A nanobody against a Parabacteroides thioredoxin

The starting design is a 121-residue nanobody (VHH) that sets all three of its CDR loops against thiol reductase thioredoxin from an unclassified Parabacteroides. All structures and changes in binding described here are computed, and none is measured.

Target sequence: MGTIHLNKESFAARVSDVLESGQWKYLGDKPAIIDFFATWCGPCQALAPTLDAAAERFADQIYVYKVDVDEEPELASLFNIRSIPTLLFVPMQGKPKINVGLMSKSDIDFAVKNVLLQK

Starting nanobody: QVQLQESGGGLVQAGGSLRLSCAASRSLNTIIAMNWYRQPPGMQRELVATIRASGSTDYADSVKGRFTISRDRARNTVYLQMNSLKPEDTGVYYCNAKDIYDDDEDDDGYWGQGTQVTVSS

Modelled complex:
């Protein structure tokens, strides 16, 4: 399964209704990566194939989402996204973990295995 | 970590008004909810008002129409405007903040030290 774009409405349905509820409760049945990006961002474009490959490598175990920060300023503000790309790691339990900047394949795989898939 | 400092409490006569402030040590961007609680003398702490990341608010029935919670993101501050005060509003008022990234074990959030409000009849 490839990457899935989110807007505010699909974020509320697939990830969390935190903006309205005031409580972080993850709604997905698999943990997730959320890539905050913009279309003008060169490093975001450089990250995209690495992230696409991770989405295929872990297809049955995680979701990989993308949020365009120009289209979704409220989501970007909620997570205090100040530079892009930024990856948000969303475990099945507990609050999300953030990584600012590019990540290598090995960094992503380590984070998936140790933050998202470790029970 | 966020540190919260309440201010604006004091002694006021019934029918009067007070405005409480809760200053946060940093930006409120990642704060998903800010709450005011109060603890009346000899009673348990109770939720008074909530403002969420969306800006939506909720109030305890006992204060609806009299109290207003608001947020100033530029000043990292949340307020509780308390009008038409009654003696039963007497208590210690606490600010509470829940952050989206914080890994606290019980998800209880961050608490201020409290500010005393005393309403005389």
């Amino acid at each position: 399964m490839g990457t899935i774009h989110l807007n505010k409405e699909s974020f509320a349905a697939r990830v969390s209704d935190v903006l309205e509820s005031g409580q972080w409760k993850y709604l997905g049945d698999k943990p997730a990566i959320i890539d905050f990006f913009a279309t003008w961002c060169g490093p975001c474009q450089a990250l995209a194939p690495t992230l696409d490959a991770a989405a295929e490598r872990f297809a049955d175990q995680i979701y990989v989402y993308k949020v365009d920060v120009d289209e979704e300023p409220e989501l970007a503000s909620l997570f205090n996204i100040r530079s892009i790309p930024t990856l948000l790691f969303v475990p099945m339990q507990g609050k999300p973990k953030i990584n600012v900047g590019l990540m290598s394949k090995s960094d992503i795989d380590f984070a998936v295995k140790n933050v998202l898939l470790q029970k | 970590q966020v540190q919260l400092q309440e201010s604006g409490g004091g002694l006021v006569q019934a029918g009067g008004s007070l405005r409480l402030s809760c200053a946060a040590s940093r930006s409120l961007n990642t704060i998903i909810a800010m709450n005011w609680y109060r603890q009346p003398p000899g009673m348990q702490r109770e939720l008074v008002a909530t403002i969420r990341a969306s800006g939506s608010t909720d109030y305890a029935d006992s204060v609806k129409g009299r109290f207003t919670i608001s947020r100033d993101r530029a000043r990292n501050t949340v307020y509780l405007q308390m009008n038409s005060l009654k003696p039963e509003d007497t208590g210690v008022y606490y600010c509470n903040a829940k952050d989206i990234y914080d890994d606290d074990e019980d998800d209880d959030g961050y608490w201020g030290q409290g500010t005393q409000v005393t309403v005389s009849s």

Numbering runs sequentially along each chain and follows no antibody scheme. CDR1 touches target N80 and the stretch from V18 to Q23, while CDR2 lies along the helical target residues L19 to S21. CDR3 rests I100 and Y101 on a hydrophobic patch around target F79 and pairs aspartates with target K95 and K97. Each candidate carries nanobody mutations made on the parent, the best design so far, and is compared with it.

What does T30->R in CDR1 do?

Prediction: The candidate is inferior by the score, and the parent stays. T30 packs against target N80, in a loop. The long, charged arginine may fit poorly there, but the candidate has no reliable pose to show this.

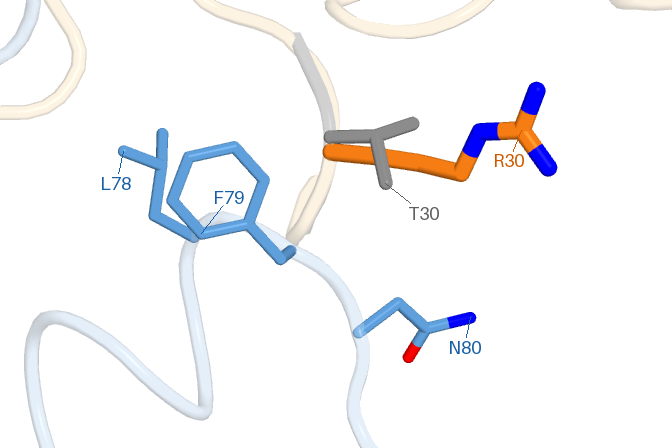
T30->R beside target L78, F79 and N80, with the old side chain gray, the new one orange and target residues blue. These views use one predicted model apiece and draw its polar contacts as dashes; the text counts only contacts that most of the models share.

How does R52->G in CDR2 fare?

Prediction: Predicted affinity decreases sharply, so R52 stays. The arginine hydrogen-bonds to the backbone of target E20 and S21 and packs against both, as well as G22. The new pose is uncertain, but glycine has no side chain to cover this surface and may also loosen the loop.

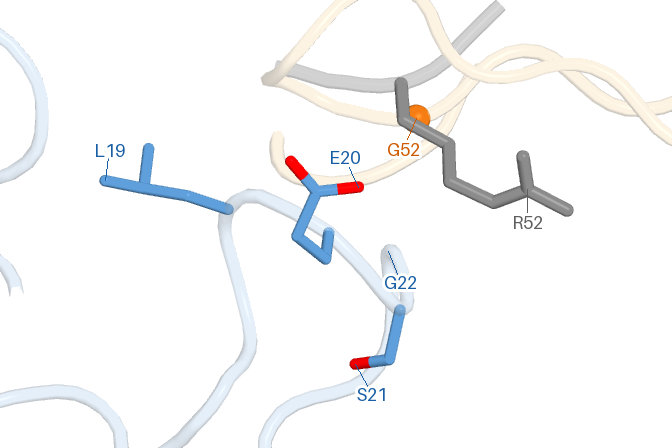
R52->G with target L19, E20, S21 and G22.

What follows from A33->V in CDR1 with I100->L, Y101->F and D104->N in CDR3?

Prediction: Predicted affinity decreases, and the set is dropped. In the parent, A33 touches target G22, I100 packs on target W24, L78, F79 and P96, and D104 has no steady partner. Y101 hydrogen-bonds to the target F79 backbone, and phenylalanine lacks its hydroxyl. Even conservative changes may disturb this fit, though no dependable pose emerges and no single mutation can be blamed.

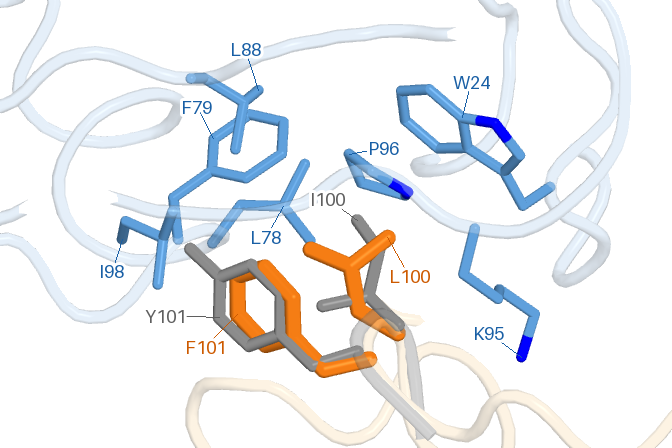
Y101->F and I100->L with target W24, L78, F79, L88, P96 and I98.

Where do A33->Y, S54->I, S56->A and Y101->W, spread over all three loops, leave the design?

Prediction: It is far inferior by the score, and the parent stands. S54 and S56 both hydrogen-bond to target E20, which isoleucine and alanine side chains cannot do. Larger rings also arrive beside target G22 and F79. Lost polar bonds and crowding are both plausible, but the binding mode is unresolved.

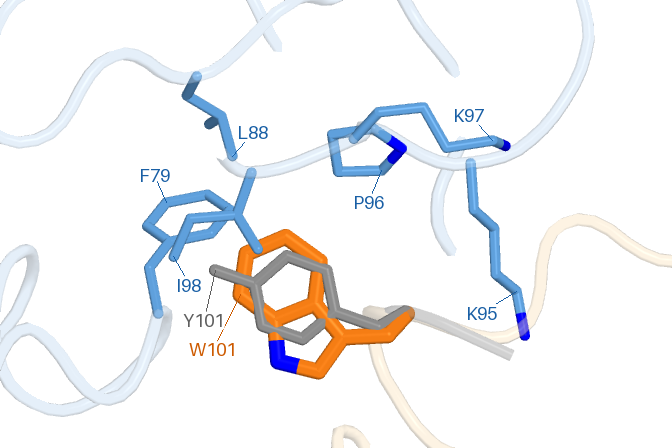
Y101->W laid onto the parent's pose, with target F79, L88, P96 and I98.

What if T30->K is paired with R52->H?

Prediction: There is a large decrease in predicted affinity, and neither is kept. Lysine puts a long, charged chain beside target N80, and histidine may not reproduce the way R52 lies along target E20 to G22. Without a trustworthy pose, their effects cannot be separated.

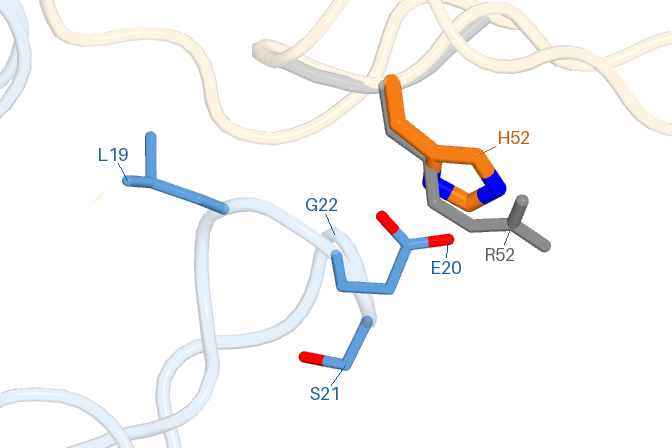
R52->H laid onto the parent's pose, with target L19, E20, S21 and G22.

How do N29->R in CDR1 and Y101->W compare with the parent?

Prediction: By the score they are far inferior, and both are discarded. N29 hydrogen-bonds to target N80, while Y101 sits among target F79, L88, P96 and I98. Both replacements are bulkier and might upset these contacts, although the model cannot place this candidate with confidence.

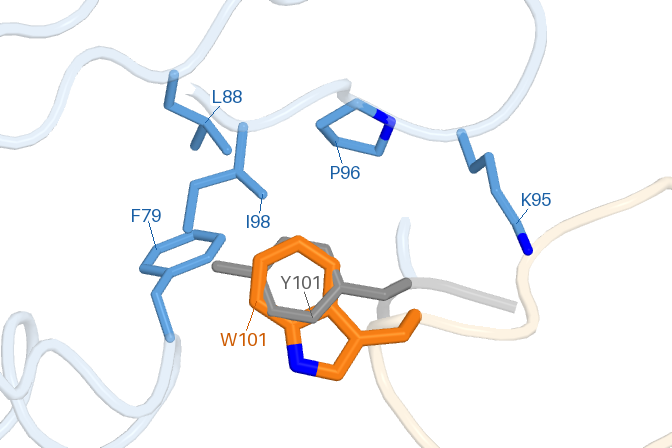
Y101->W with target F79, L88, K95, P96 and I98.

What comes of A53->S in CDR2 with I100->V, D103->Q and D104->N?

Prediction: The parent remains, as predicted affinity decreases. Serine brings a polar group to the contact with target L19, valine offers the hydrophobic patch less surface, and glutamine gives up the salt bridge from D103 to target K97. D104 has no stable contact to lose. The pose is too uncertain to say which change matters.

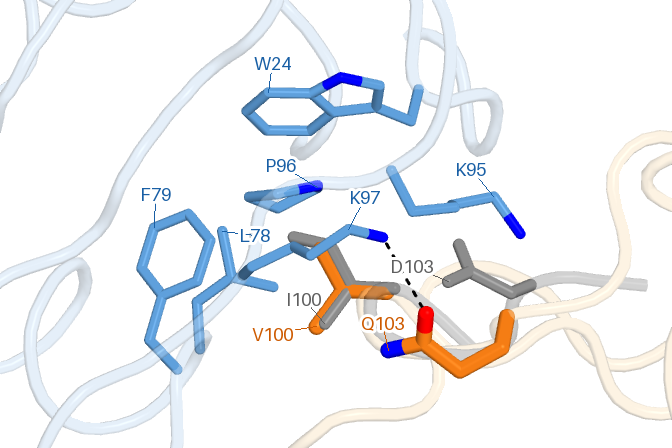
I100->V and D103->Q with target W24, L78, F79, K95, P96 and K97.

What does S54->R in CDR2 do?

Prediction: Predicted affinity increases greatly, and this candidate becomes the parent. S54 hydrogen-bonds to target E20 and the L19 backbone. R54 keeps the backbone-to-backbone bond with L19, packs on L19 and E20, and forms salt bridges with target E20 and E74. Bridging these helical glutamates with a long, positive side chain probably explains the gain. It comes despite nanobody R52 and S56 losing their hydrogen bonds to E20, and I100 losing touch with target L78.

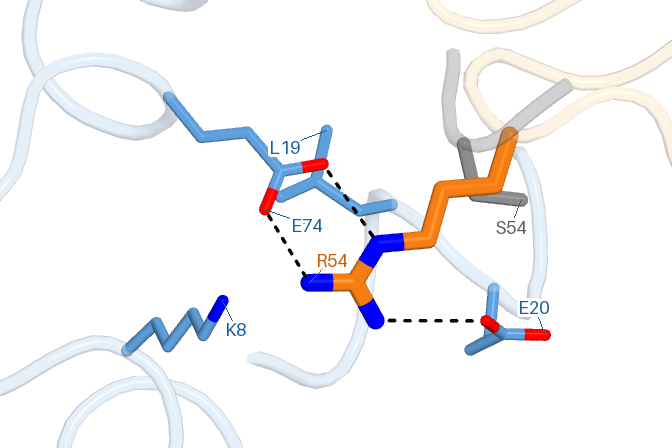
S54->R with target K8, L19, E20 and E74.

How does the combination A33->V, R54->F, I100->T and Y101->W fare?

Prediction: It is far inferior by the score and is set aside. Phenylalanine cannot form R54's salt bridges, and threonine puts a hydroxyl where I100 meets target W24, F79 and P96. Either could be costly, as could the added bulk at nanobody positions 33 and 101, but no firm pose is available.

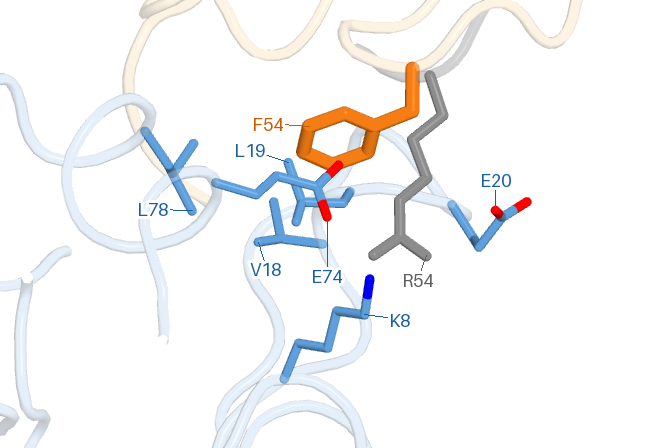
R54->F laid onto the parent's pose, with target L19, E20, E74 and L78.

What happens with A33->E and, in CDR3, D102->F?

Prediction: Predicted affinity decreases steeply, leaving the parent in place. Here D102 has a salt bridge with target K95, which phenylalanine cannot keep. Glutamate brings negative charge near target G22, where backbone carbonyls could disfavor it. Both explanations are tentative because the pose is unsettled.

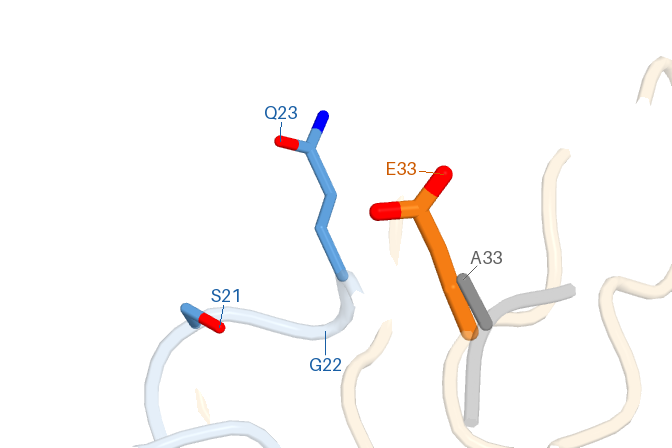
A33->E with target S21, G22 and Q23.

What is the effect of T30->V, R54->I, I100->F and Y101->F?

Prediction: The score marks the candidate as far inferior, and it goes no further. It removes the charge that pairs with target E20 and E74, along with the hydroxyls of T30 and Y101, both beside target F79. It also puts a rigid ring in place of I100. The model finds no convincing pose, and extra hydrophobicity does not appear to compensate.

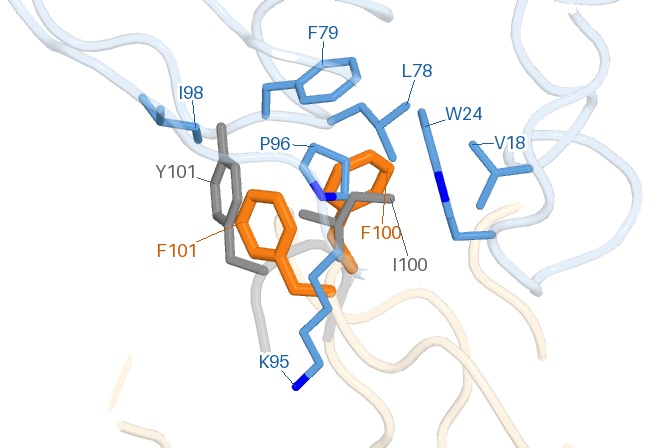
Y101->F and I100->F with target W24, L78, F79, P96 and I98.

What about T30->L and I32->R in CDR1 with I100->E and Y101->E?

Prediction: A large decrease in predicted affinity rules the set out. Leucine enlarges the side chain by target N80, and arginine replaces I32's nonpolar packing on target V18, G22 and Q23. The glutamates face the hydrophobic patch, where burying charge would be expensive. That is a chemical inference, since the pose is unreliable.

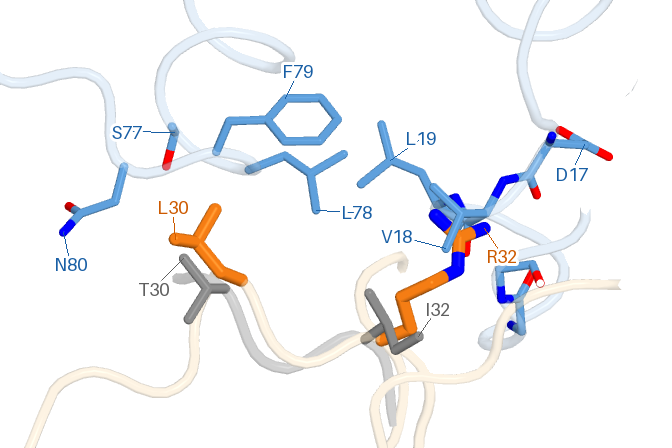
T30->L and I32->R laid onto the parent's pose, with target V18, Q23, F79 and N80.

How do T30->N and, in CDR3, D107->E perform?

Prediction: The pair is far inferior by the score, so the parent is unchanged. T30 packs on target F79 and N80, and D107 forms a salt bridge with target K95. Glutamate keeps the charge with a longer reach, while asparagine loses threonine's branched shape. With no clear pose, the size of the loss goes unexplained.

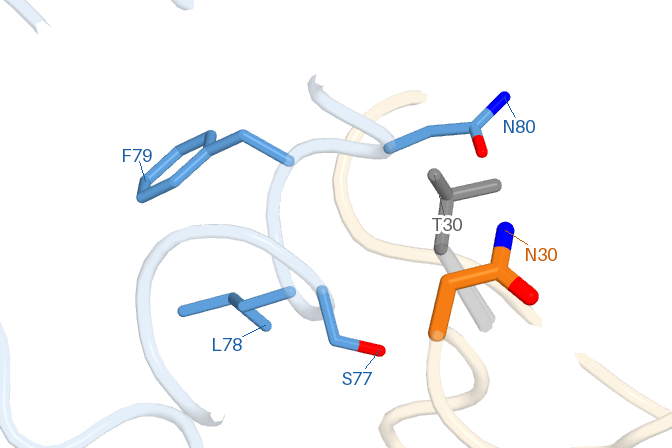
T30->N with target S77, L78, F79 and N80.

What does D103->Q do alone?

Prediction: Predicted affinity decreases, and D103 stays. It has no steady contact in this parent, whereas Q103 hydrogen-bonds to and packs on target K97. Elsewhere, I100 regains target L78 and A33 loses target G22. Removing a negative charge near the target's lysines may cost something, but the contacts do not clearly explain the result.

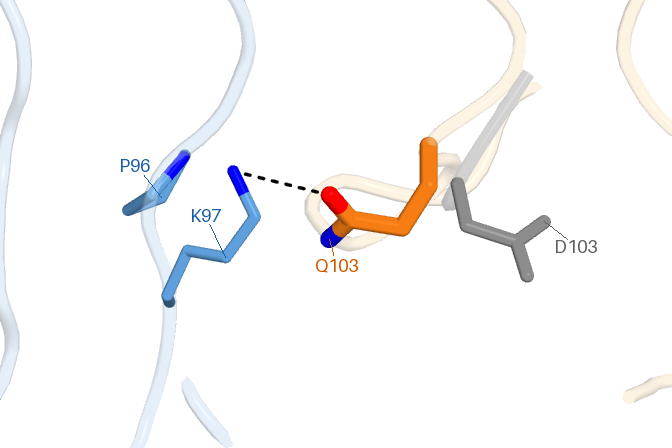
D103->Q with target P96 and K97.

What follows from R52->V with A53->Y in CDR2?

Prediction: The candidate is superior by the score and becomes the parent. V52 gives up arginine's hydrogen bond to the target S21 backbone but still packs on S21 and G22, as a glycine side chain could not. Where A53 touches only target L19, Y53 also reaches E74 and L78 and hydrogen-bonds to S77 and the L78 backbone. The ring plausibly fills spare room between these helices, though neither mutation is tested alone.

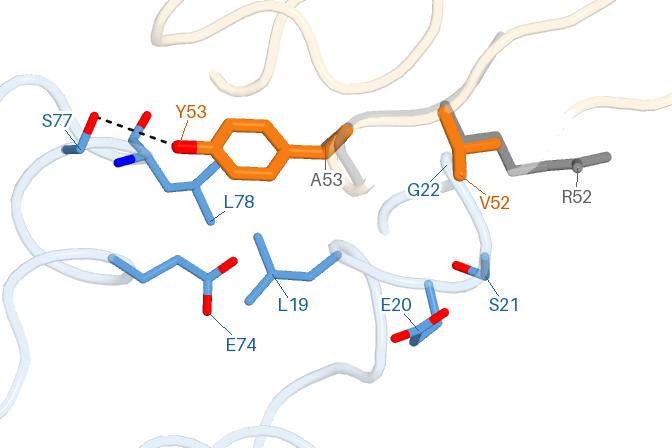
R52->V and A53->Y with target L19, S21, G22, E74, S77 and L78.

What comes of A33->R with K98->D, D102->L and D103->Q in CDR3?

Prediction: Predicted affinity increases, and all four are carried forward. R33 keeps alanine's packing on target G22 and adds a hydrogen bond to its backbone. K98 has no steady partner, but D98 forms a salt bridge with target K95. L102 only grazes K95, losing the backbone hydrogen bond made by D102.

Where D103 just brushes target K97, Q103 packs on K95 and K97 and hydrogen-bonds to the backbone of K95 and P96. Since D103->Q alone is inferior on an earlier parent, its value may depend on its neighbors, perhaps with D98 supplying the negative charge. The credit belongs to the set.

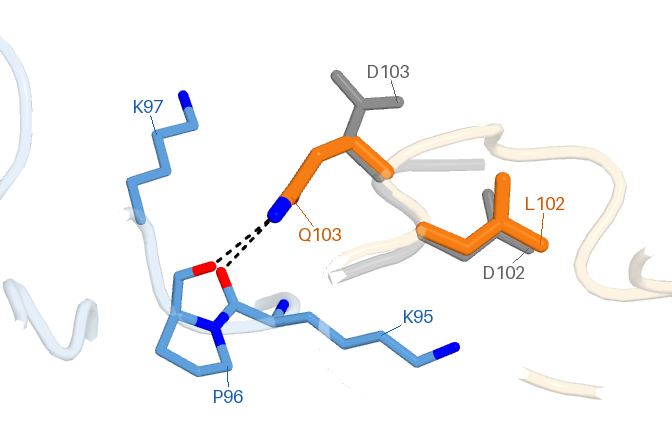
D103->Q and D102->L with target K95, P96 and K97.

How does T30->V with I100->L compare?

Prediction: It is far inferior by the score, and the parent holds. V30 packs on target N80 as threonine does. L100 keeps target W24 and F79 and adds V18, L78 and K95, but loses P96. Nanobody Y101 trades target L88 for N80, I32 loses target Q23, and nanobody R26 comes close to the like-charged target R82. The shifted fit and repulsion may outweigh leucine's wider reach.

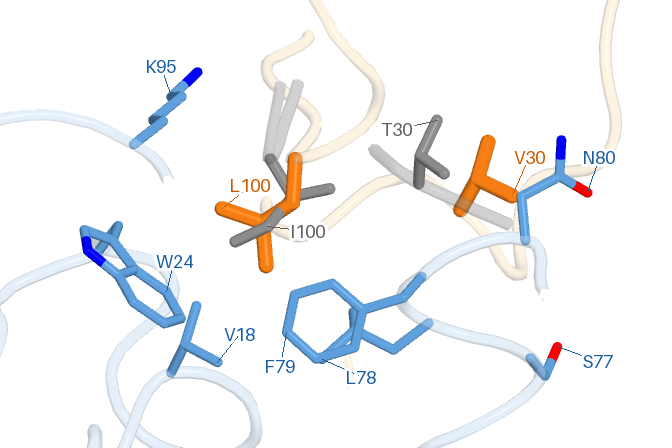
I100->L and T30->V with target V18, W24, L78, F79, N80 and K95.

What does T30->N do alone?

Prediction: Predicted affinity decreases, and threonine is retained. N30 still packs on target N80 and adds a hydrogen bond to the target L78 backbone, but I100 loses target P96. The new bond may not repay that disturbance of the hydrophobic patch.

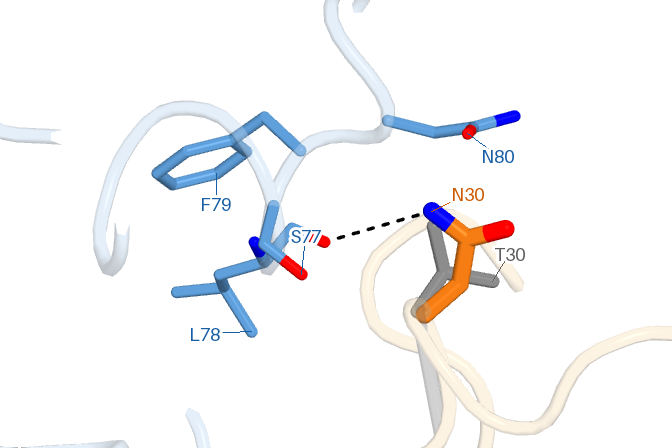
T30->N with target S77, L78, F79 and N80.

The best design overall carries A33->R, R52->V, A53->Y, S54->R, K98->D, D102->L and D103->Q. It is far superior to the start by the score, and its interface is modelled with confidence.

Final nanobody: QVQLQESGGGLVQAGGSLRLSCAASRSLNTIIRMNWYRQPPGMQRELVATIVYRGSTDYADSVKGRFTISRDRARNTVYLQMNSLKPEDTGVYYCNADDIYLQDEDDDGYWGQGTQVTVSS

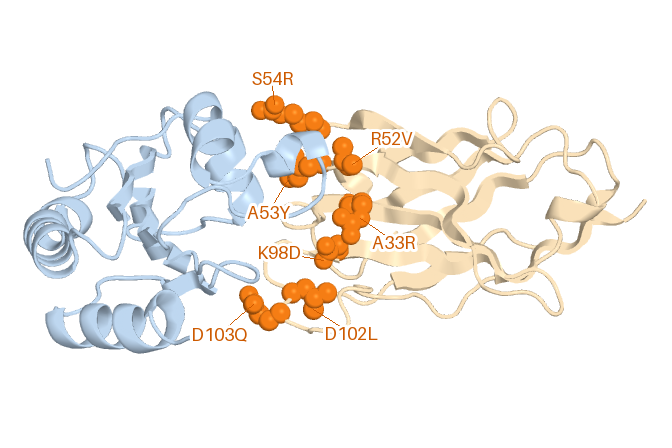
The final complex, with the target pale blue, the nanobody pale orange and side chains that differ from the start as orange spheres.

The predictions favor a long, positive side chain at nanobody position 54, bridging target E20 and E74, which is the only gain traced to a single mutation. Beside it, they favor tyrosine at 53 against target L19, E74 and L78, together with valine at 52 covering S21 and G22. As a group, they also favor R33 bonding to the target G22 backbone, D98 pairing with target K95, and L102 with Q103 along target K95 to K97.

For the hydrophobic patch around target F79, the predictions favor keeping I100 and Y101, with compact T30 at target N80 and nonpolar I32 at target V18. Every candidate altering these positions is inferior, although only position 30 is tested alone. They argue against glycine at 52, against arginine or asparagine at 30 and, more tentatively, against hydrophobic residues at 54 or charges on the patch. An added hydrogen bond or wider packing is not enough by itself to raise predicted affinity.